Side-chain substitutions in a minibinder against an acyl-CoA thioesterase

The target was an acyl-CoA thioesterase from Burkholderia ubonensis, or possibly one domain of it: MKQGTILNISRRLVMSKDLNGSHRLFGGTILSWIDEQAYVEAISLLDADNVVTRYISEVEFISGAKVGDVVEVRTVFCKTGRTSITLKVEVFNFTTQKVIATANEVVMVNVDKSGLPLMCKQPHPSVNNDAS

The starting design was a 70-residue minibinder: SVDFDKLLRERLKKAGLENVSPETREQIEEMAKAVKEKIKLLGSEEEKQELAESMARNLVKVAEFFEANQ

This is the structural model for those sequences.
Amino acid sequence: MKQGTILNISRRLVMSKDLNGSHRLFGGTILSWIDEQAYVEAISLLDADNVVTRYISEVEFISGAKVGDVVEVRTVFCKTGRTSITLKVEVFNFTTQKVIATANEVVMVNVDKSGLPLMCKQPHPSVNNDAS
Amino acid sequence: SVDFDKLLRERLKKAGLENVSPETREQIEEMAKAVKEKIKLLGSEEEKQELAESMARNLVKVAEFFEANQ
């Protein structure tokens, strides 16, 4: 898989529970969206039984959302290691056409029952970081 | 071992966010609980520290976002 390949895009409706008392999108909700999307992609791409978040780069919070907005959580493939995958995650407001937040580097690690890094079961030949 | 609450408090202080709104405080404390559970899932102390550092930075950004946007 080439660096920069766009992976899954998920969409969700912004609901009142996603906003704080000042009618602004919770930053914690944004972080949870990033983390959860990265988890889903890592499970699939690494063919892993269990993954954990090792690192999330500094998230840039750019804009917000209101009730009724449609948000897209977009993942882009960066690289794989022997036990890990690195992704870029972007939270985009489809309704306003503005970026809500970006995390340029989210690292998910395949782990054993003790939480120690575990080599992935399925090295994918076509994904051998074909960055040509 | 990693003391995430202390790390977060020190970083909030450095950012001038000691006295955030009650809503921001509650949000940050709830997130800190979730972060501590994620740190427990890592098996090495080095990885625990790395995650703790990255998440503390992100929680400061959350606090900044809330305070700047009312």
């Amino acid at each position: 898989m080439k660096q920069g390949t766009i992976l899954n895009i998920s969409r969700r409706l912004v609901m009142s529970k996603d906003l704080n008392g000042s009618h602004r999108l919770f930053g914690g909700t944004i972080l949870s969206w990033i983390d959860e999307q990265a988890y889903v992609e890592a499970i699939s791409l690494l063919d892993a039984d269990n993954v954990v978040t090792r690192y999330i780069s500094e998230v840039e919070f750019i804009s917000g959302a209101k009730v009724g907005d449609v948000v897209e959580v977009r993942t882009v493939f960066c690289k794989t290691g022997r036990t890990s995958i690195t992704l870029k995650v972007e939270v985009f407001n489809f309704t306003t056409q503005k970026v809500i937040a970006t995390a340029n580097e989210v690292v998910m690690v395949n782990v054993d029952k003790s939480g120690l890094p575990l080599m992935c079961k399925q090295p994918h030949p076509s994904v051998n970081n074909d960055a040509s | 071992s990693v003391d995430f609450d202390k790390l977060l408090r020190e970083r909030l202080k450095k950012a001038g966010l000691e006295n955030v709104s009650p809503e921001t405080r509650e949000q940050i404390e709830e997130m800190a609980k979730a972060v501590k559970e994620k740190i427990k899932l890592l098996g090495s102390e080095e990885e625990k520290q790395e995650l703790a550092e990255s998440m503390a930075r992100n929680l400061v950004k959350v606090a900044e976002f809330f305070e700047a946007n009312q």

The binder's second and third helices lay across the site. On the target, this took in a loop ending at F26, the helix from G27 through D35, and a strand and loop from V52 to F61. All structures and binding effects here were computed, and none should be taken as an experimental result. Each candidate was made from, and compared with, the best design so far, called the baseline.

Introduced into the starting design, M31Q produced a predicted gain in binding. The methionine, in the binder's second helix, had packed against target G28 and L31. Glutamine gave up L31 but stayed against G28, hydrogen bonding to its backbone and to target S32. An amide probably suited these polar groups better than a thioether did. This candidate became the baseline.

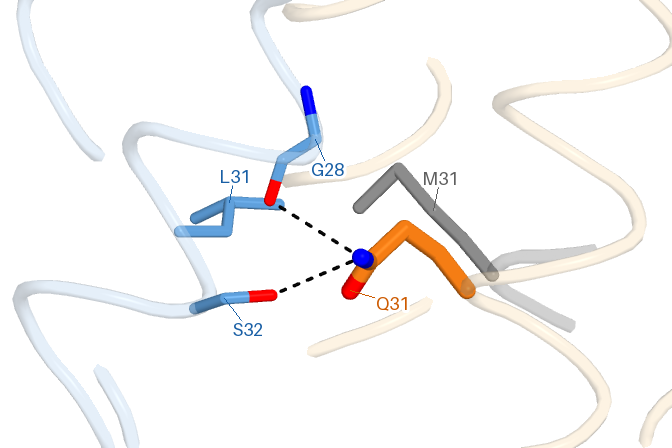
M31Q beside target G28, L31 and S32, with the old side chain gray, the new one orange and target residues blue. Dashes in these pictures mark polar contacts in a single prediction; a bond that most other predictions lack is treated as absent in the text.

Together, E23P and L42E severely compromised predicted affinity. Binder E23 had touched target N20 and hydrogen bonded to the G21 backbone, while L42, in a binder loop, had rested on target V52. No reliable bound arrangement emerged. Proline cannot make glutamate's side-chain hydrogen bond, and a charge is a poor partner for valine, so either could have been responsible.

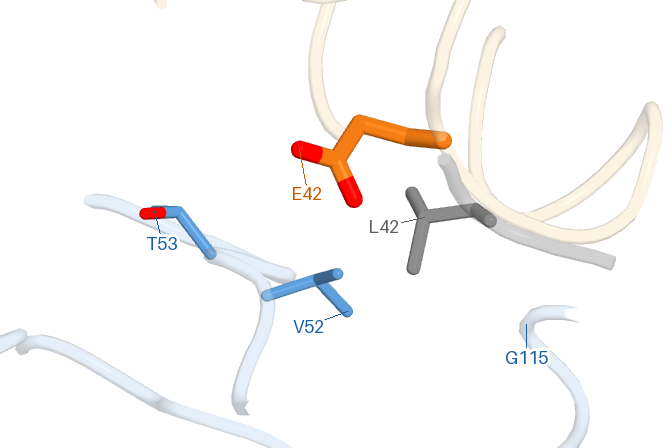
L42E with target V52, T53 and G115.

The predicted change in binding for F65Y with F66Q, both late in the third helix, was a large increase. Tyrosine kept the phenylalanine's contact with target F61, added packing on R24, G27 and I30, and made hydrogen bonds with R24 and the L25 backbone. Glutamine left target N20, stayed on F26 and bonded to the G27 backbone. Both apparently combined packing with polar contacts, though their contributions could not be separated. Both joined M31Q in the baseline.

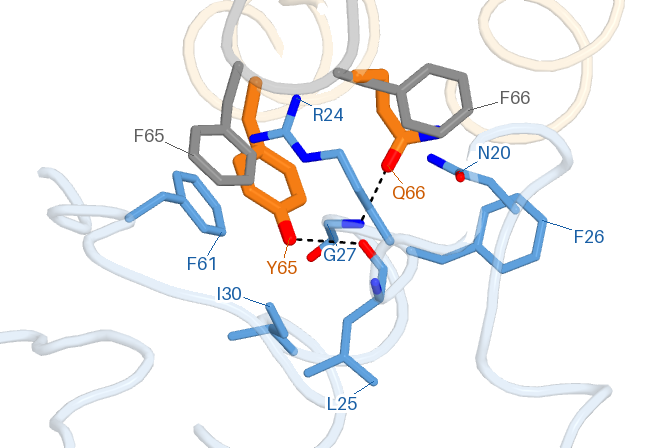
F65Y and F66Q among target N20, R24, L25, F26, G27, I30 and F61.

The candidate carrying Q31M and N58G was predicted to bind far worse than the baseline. Restoring methionine removed the hydrogen bonds to target G28 and S32. Binder N58, midway along the third helix, had packed on target L31 and bonded to the backbone of I56, S57 and V59, whereas glycine held no stable contact. Losing polar anchors on both helices plausibly explained the drop.

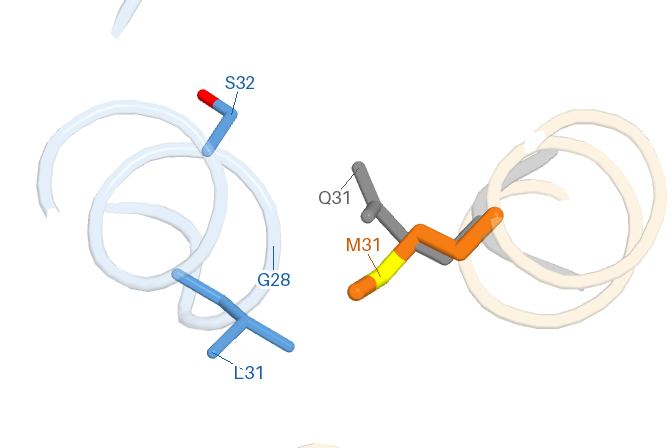
Q31M with target G28, L31 and S32.

Introducing L51T and N58L gave a steep decline in predicted binding. Early in the third helix, threonine traded leucine's packing on target T53 and R54 for a hydrogen bond to the R54 backbone. Leucine at binder position 58 packed on target L31, I56 and V59 but could not make asparagine's hydrogen bonds. Although similar in size, it may have left those backbone groups without a partner.

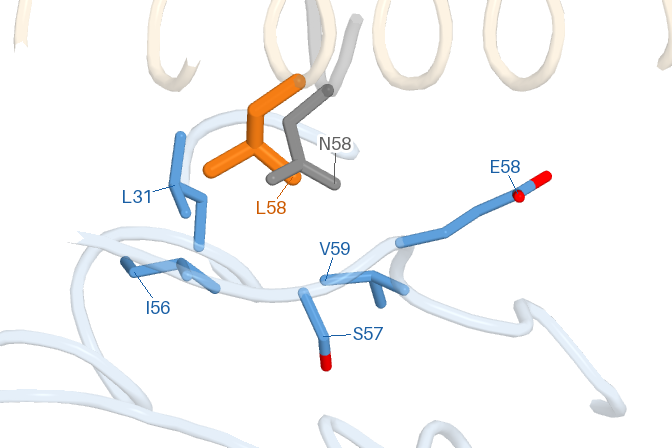
N58L against target L31 and I56 through V59.

Swapped into the baseline, L51D and Y65N greatly impaired modelled binding. Aspartate lost the contact with target T53 but remained against R54, with a hydrogen bond between their backbones. Asparagine retained only target F61 from among the tyrosine's partners. Reduced packing at both ends of the third helix was a possible cause.

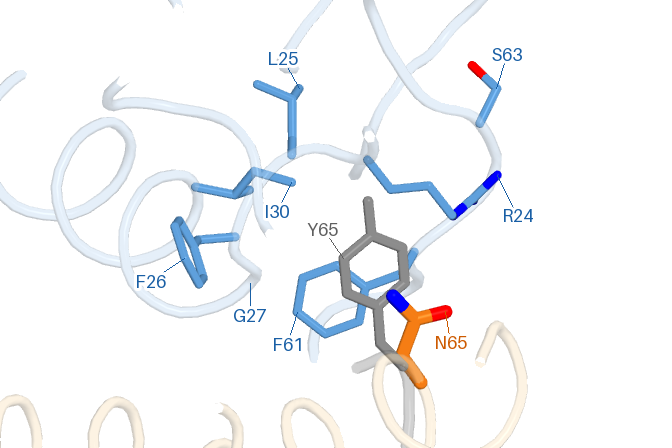
Y65N near target R24 through G27, I30 and F61.

On its own, Q27I produced a predicted loss in binding. This glutamine in the binder's second helix had packed on target F26 and G28 and hydrogen bonded to the backbone of G27 and G28. Isoleucine kept only F26. Backbone NH groups at the start of a helix lack partners within it, which may explain why an amide served better here.

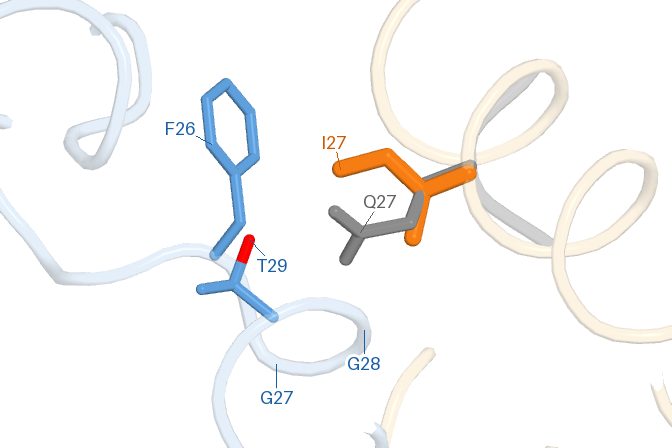
Q27I with target F26 through T29.

The Q31A and Y65R pair left predicted affinity about the same, and the baseline was kept. Alanine lost the glutamine's hold on target G28 and S32. Arginine kept only the tyrosine's packing on target F61 and sat near the like-charged R24. Elsewhere, binder K38, R57 and K61 gained contacts with target D35, E58 and V59, respectively. These may have compensated, but the contacts did not clearly explain the result.

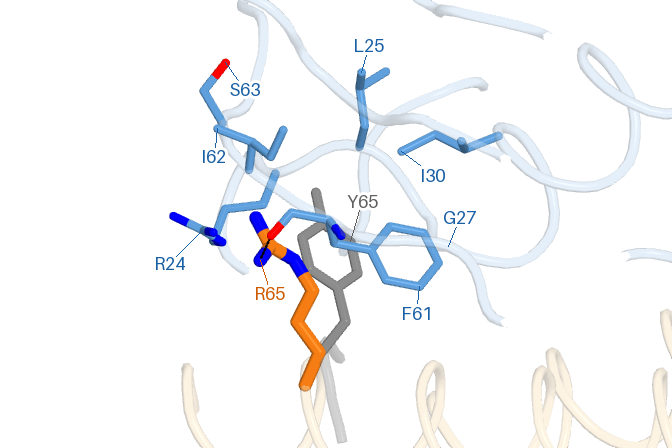
Y65R near target R24, L25, G27, I30 and F61.

For M55R with Q66L, the predicted change in binding was a large decrease. Binder M55, in the third helix, had lain against target L31 and I56, and Q66 had bonded to the target G27 backbone. The complex could not be modelled with confidence. A charge on that hydrophobic patch, the missing amide, or both might have been the cause.

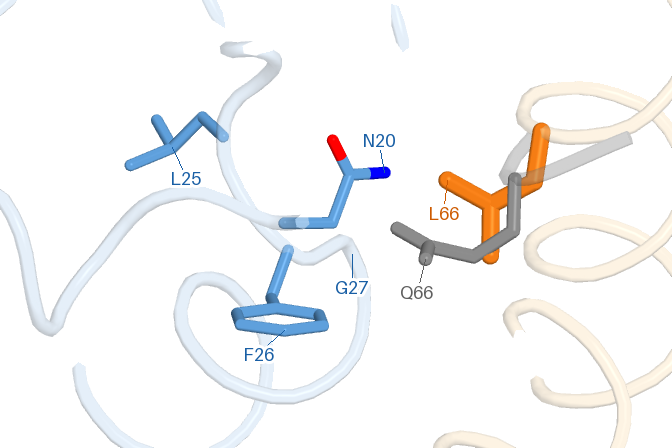
Q66L with target N20, L25, F26 and G27.

Compared with the baseline, the K38R and N58H candidate was judged far worse in predicted binding. Binder K38, in the second helix, had formed a salt bridge with target D35. No dependable docked structure was obtained, so the new contacts were unknown. Arginine preserved the charge, which made histidine's bulkier ring at the target's I56 to V59 backbone the likelier, though unproven, problem.

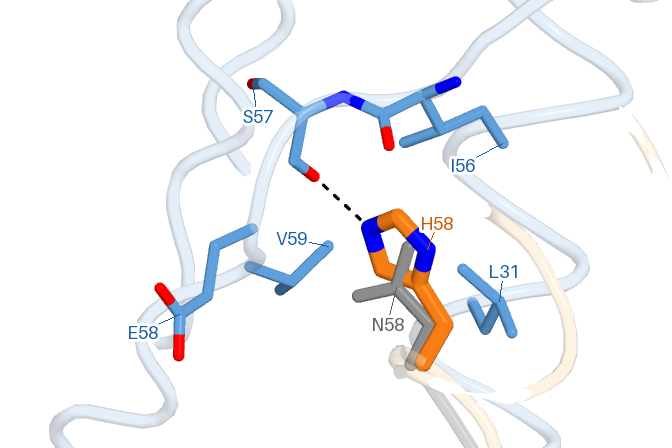
N58H beside target L31 and I56 through V59.

Making K61W and Y65S together brought a decline in predicted binding. In the third helix, tryptophan kept the lysine's packing on target F61 and bonded to the V59 backbone, but forfeited the salt bridge with target E58. Serine made no lasting contact, probably being too short to reach the tyrosine's partners. Either loss could have mattered.

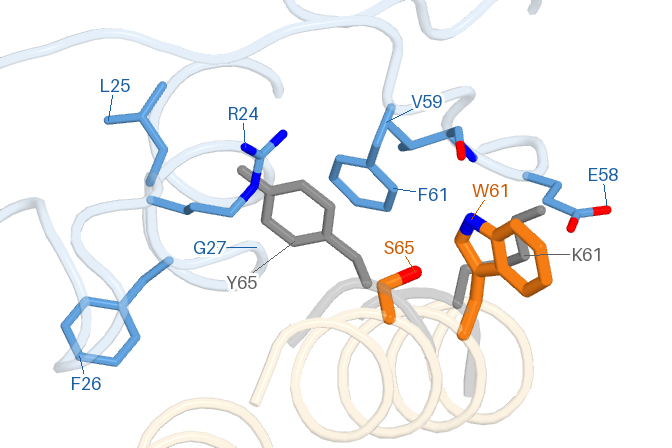
Y65S and K61W with target R24 through G27, E58, V59 and F61.

Placed in the binder's tail, A68K did not appreciably alter modelled binding and was not carried forward. The alanine's backbone had hydrogen bonded to target R24, while lysine found no regular partner. Binder Y65 also lost its backbone bond to R24, and binder N69 gained packing there. These peripheral contacts seemed to be exchangeable.

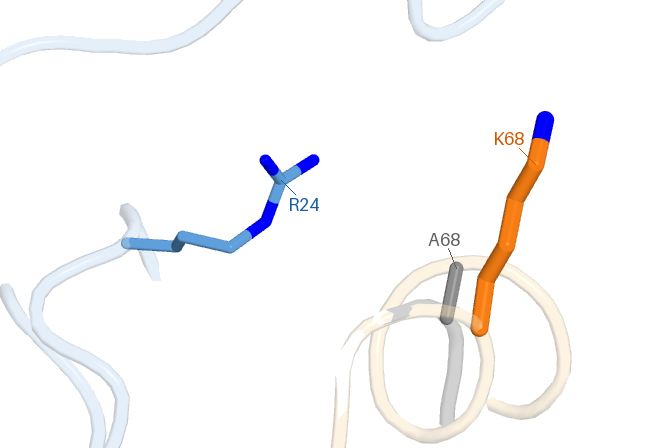
A68K near target R24.

Introduced into the baseline, Q27F produced a large predicted loss in binding. The ring only grazed target T29, replacing none of the glutamine's packing or backbone hydrogen bonds. Neighboring binder Q31 also lost its hold on target G28, suggesting that the bulky ring disturbed the fit beyond its own position.

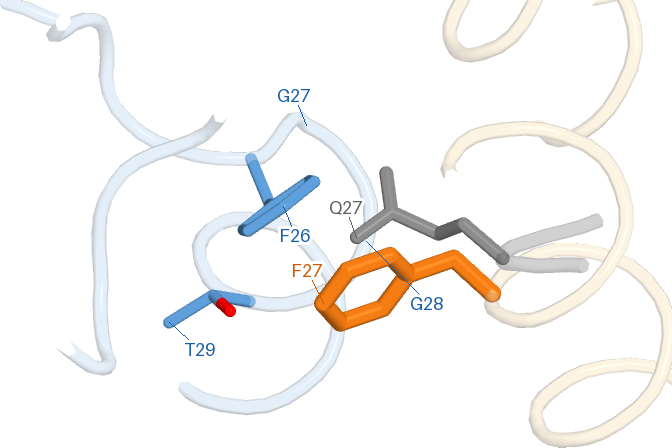
Q27F with target F26 through T29.

K61R combined with V62F sharply compromised predicted affinity. Arginine preserved the packing and the salt bridge with target E58, and phenylalanine touched target G27 and F61 just as valine had. These contacts did not explain the loss. Binder M55 and N58 both lost contact with target L31, however, so the larger side chains may have propped the third helix away.

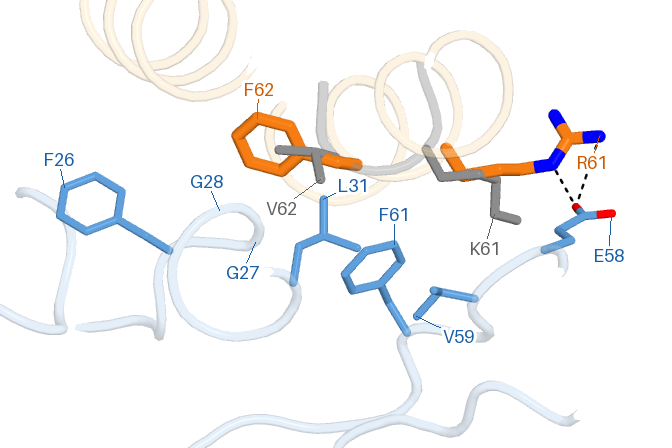
V62F and K61R with target G27, L31, E58, V59 and F61.

The predicted effect of Q27Y with Q66T was a large decrease in binding. Tyrosine still packed on target F26 and G28 and bonded to the backbone of G28 and T29, but no longer to G27. Threonine merely brushed target G27, losing the glutamine's bond to it and the packing on F26. Hydrogen bonding alone apparently did not suffice, and reach and geometry probably mattered too.

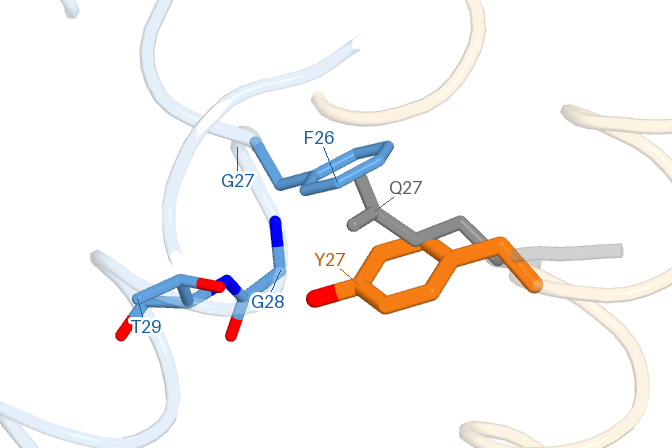
Q27Y against target F26 through T29.

The Q27L and Q66L candidate was predicted to bind far worse than the baseline. Leucine at binder position 27 kept only target F26, and leucine at 66 lightly touched target N20, L25 and G27. Neither could hydrogen bond through its side chain, and binder Q31 lost its bonds to target G28 and S32 as well. The polar network at the start of the target helix seemed to have come apart.

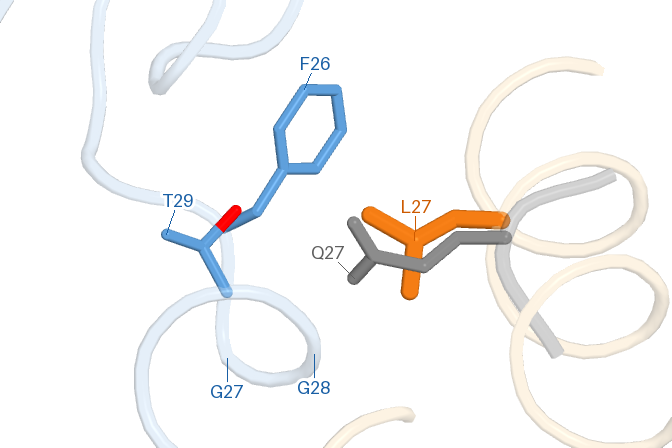
Q27L with target F26 through T29.

The best design overall carried M31Q, F65Y and F66Q. It had a confidently modelled interface and was predicted to bind far better than the starting design: SVDFDKLLRERLKKAGLENVSPETREQIEEQAKAVKEKIKLLGSEEEKQELAESMARNLVKVAEYQEANQ

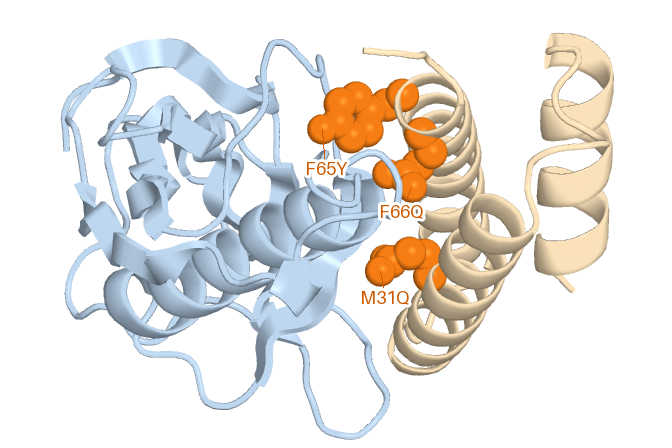
The whole final complex, with the target pale blue, the binder pale orange and the side chains that differ from the start as orange spheres.

For this target, the predictions favored amide side chains facing exposed backbone. The clearest case was binder Q27, at target G27 and G28, where every hydrophobic or aromatic replacement fared worse. Binder Q66, at target G27, and N58, at target I56 to V59, pointed the same way, although they were only changed alongside other positions. Glutamine was preferred to methionine at binder position 31, and tyrosine at 65 bridged target R24 and F61. Neither appeared indispensable, since Q31A with Y65R was tolerated.

Around these, the favored design kept hydrophobic binder residues L41 and L42 on target V52, L51 on T53 and R54, M55 on L31 and I56, and a compact V62 on G27 and F61. Its salt bridges joined binder K38 to target D35, binder E47 and E50 to target R54, and binder K61 to target E58. The predictions argued against replacing the backbone-binding amides with nonpolar or bulky groups. More tentatively, because the evidence came from paired substitutions, they also disfavored charges at binder positions 42 and 55, short polar residues at 51 and 65, and extra bulk at 61 and 62.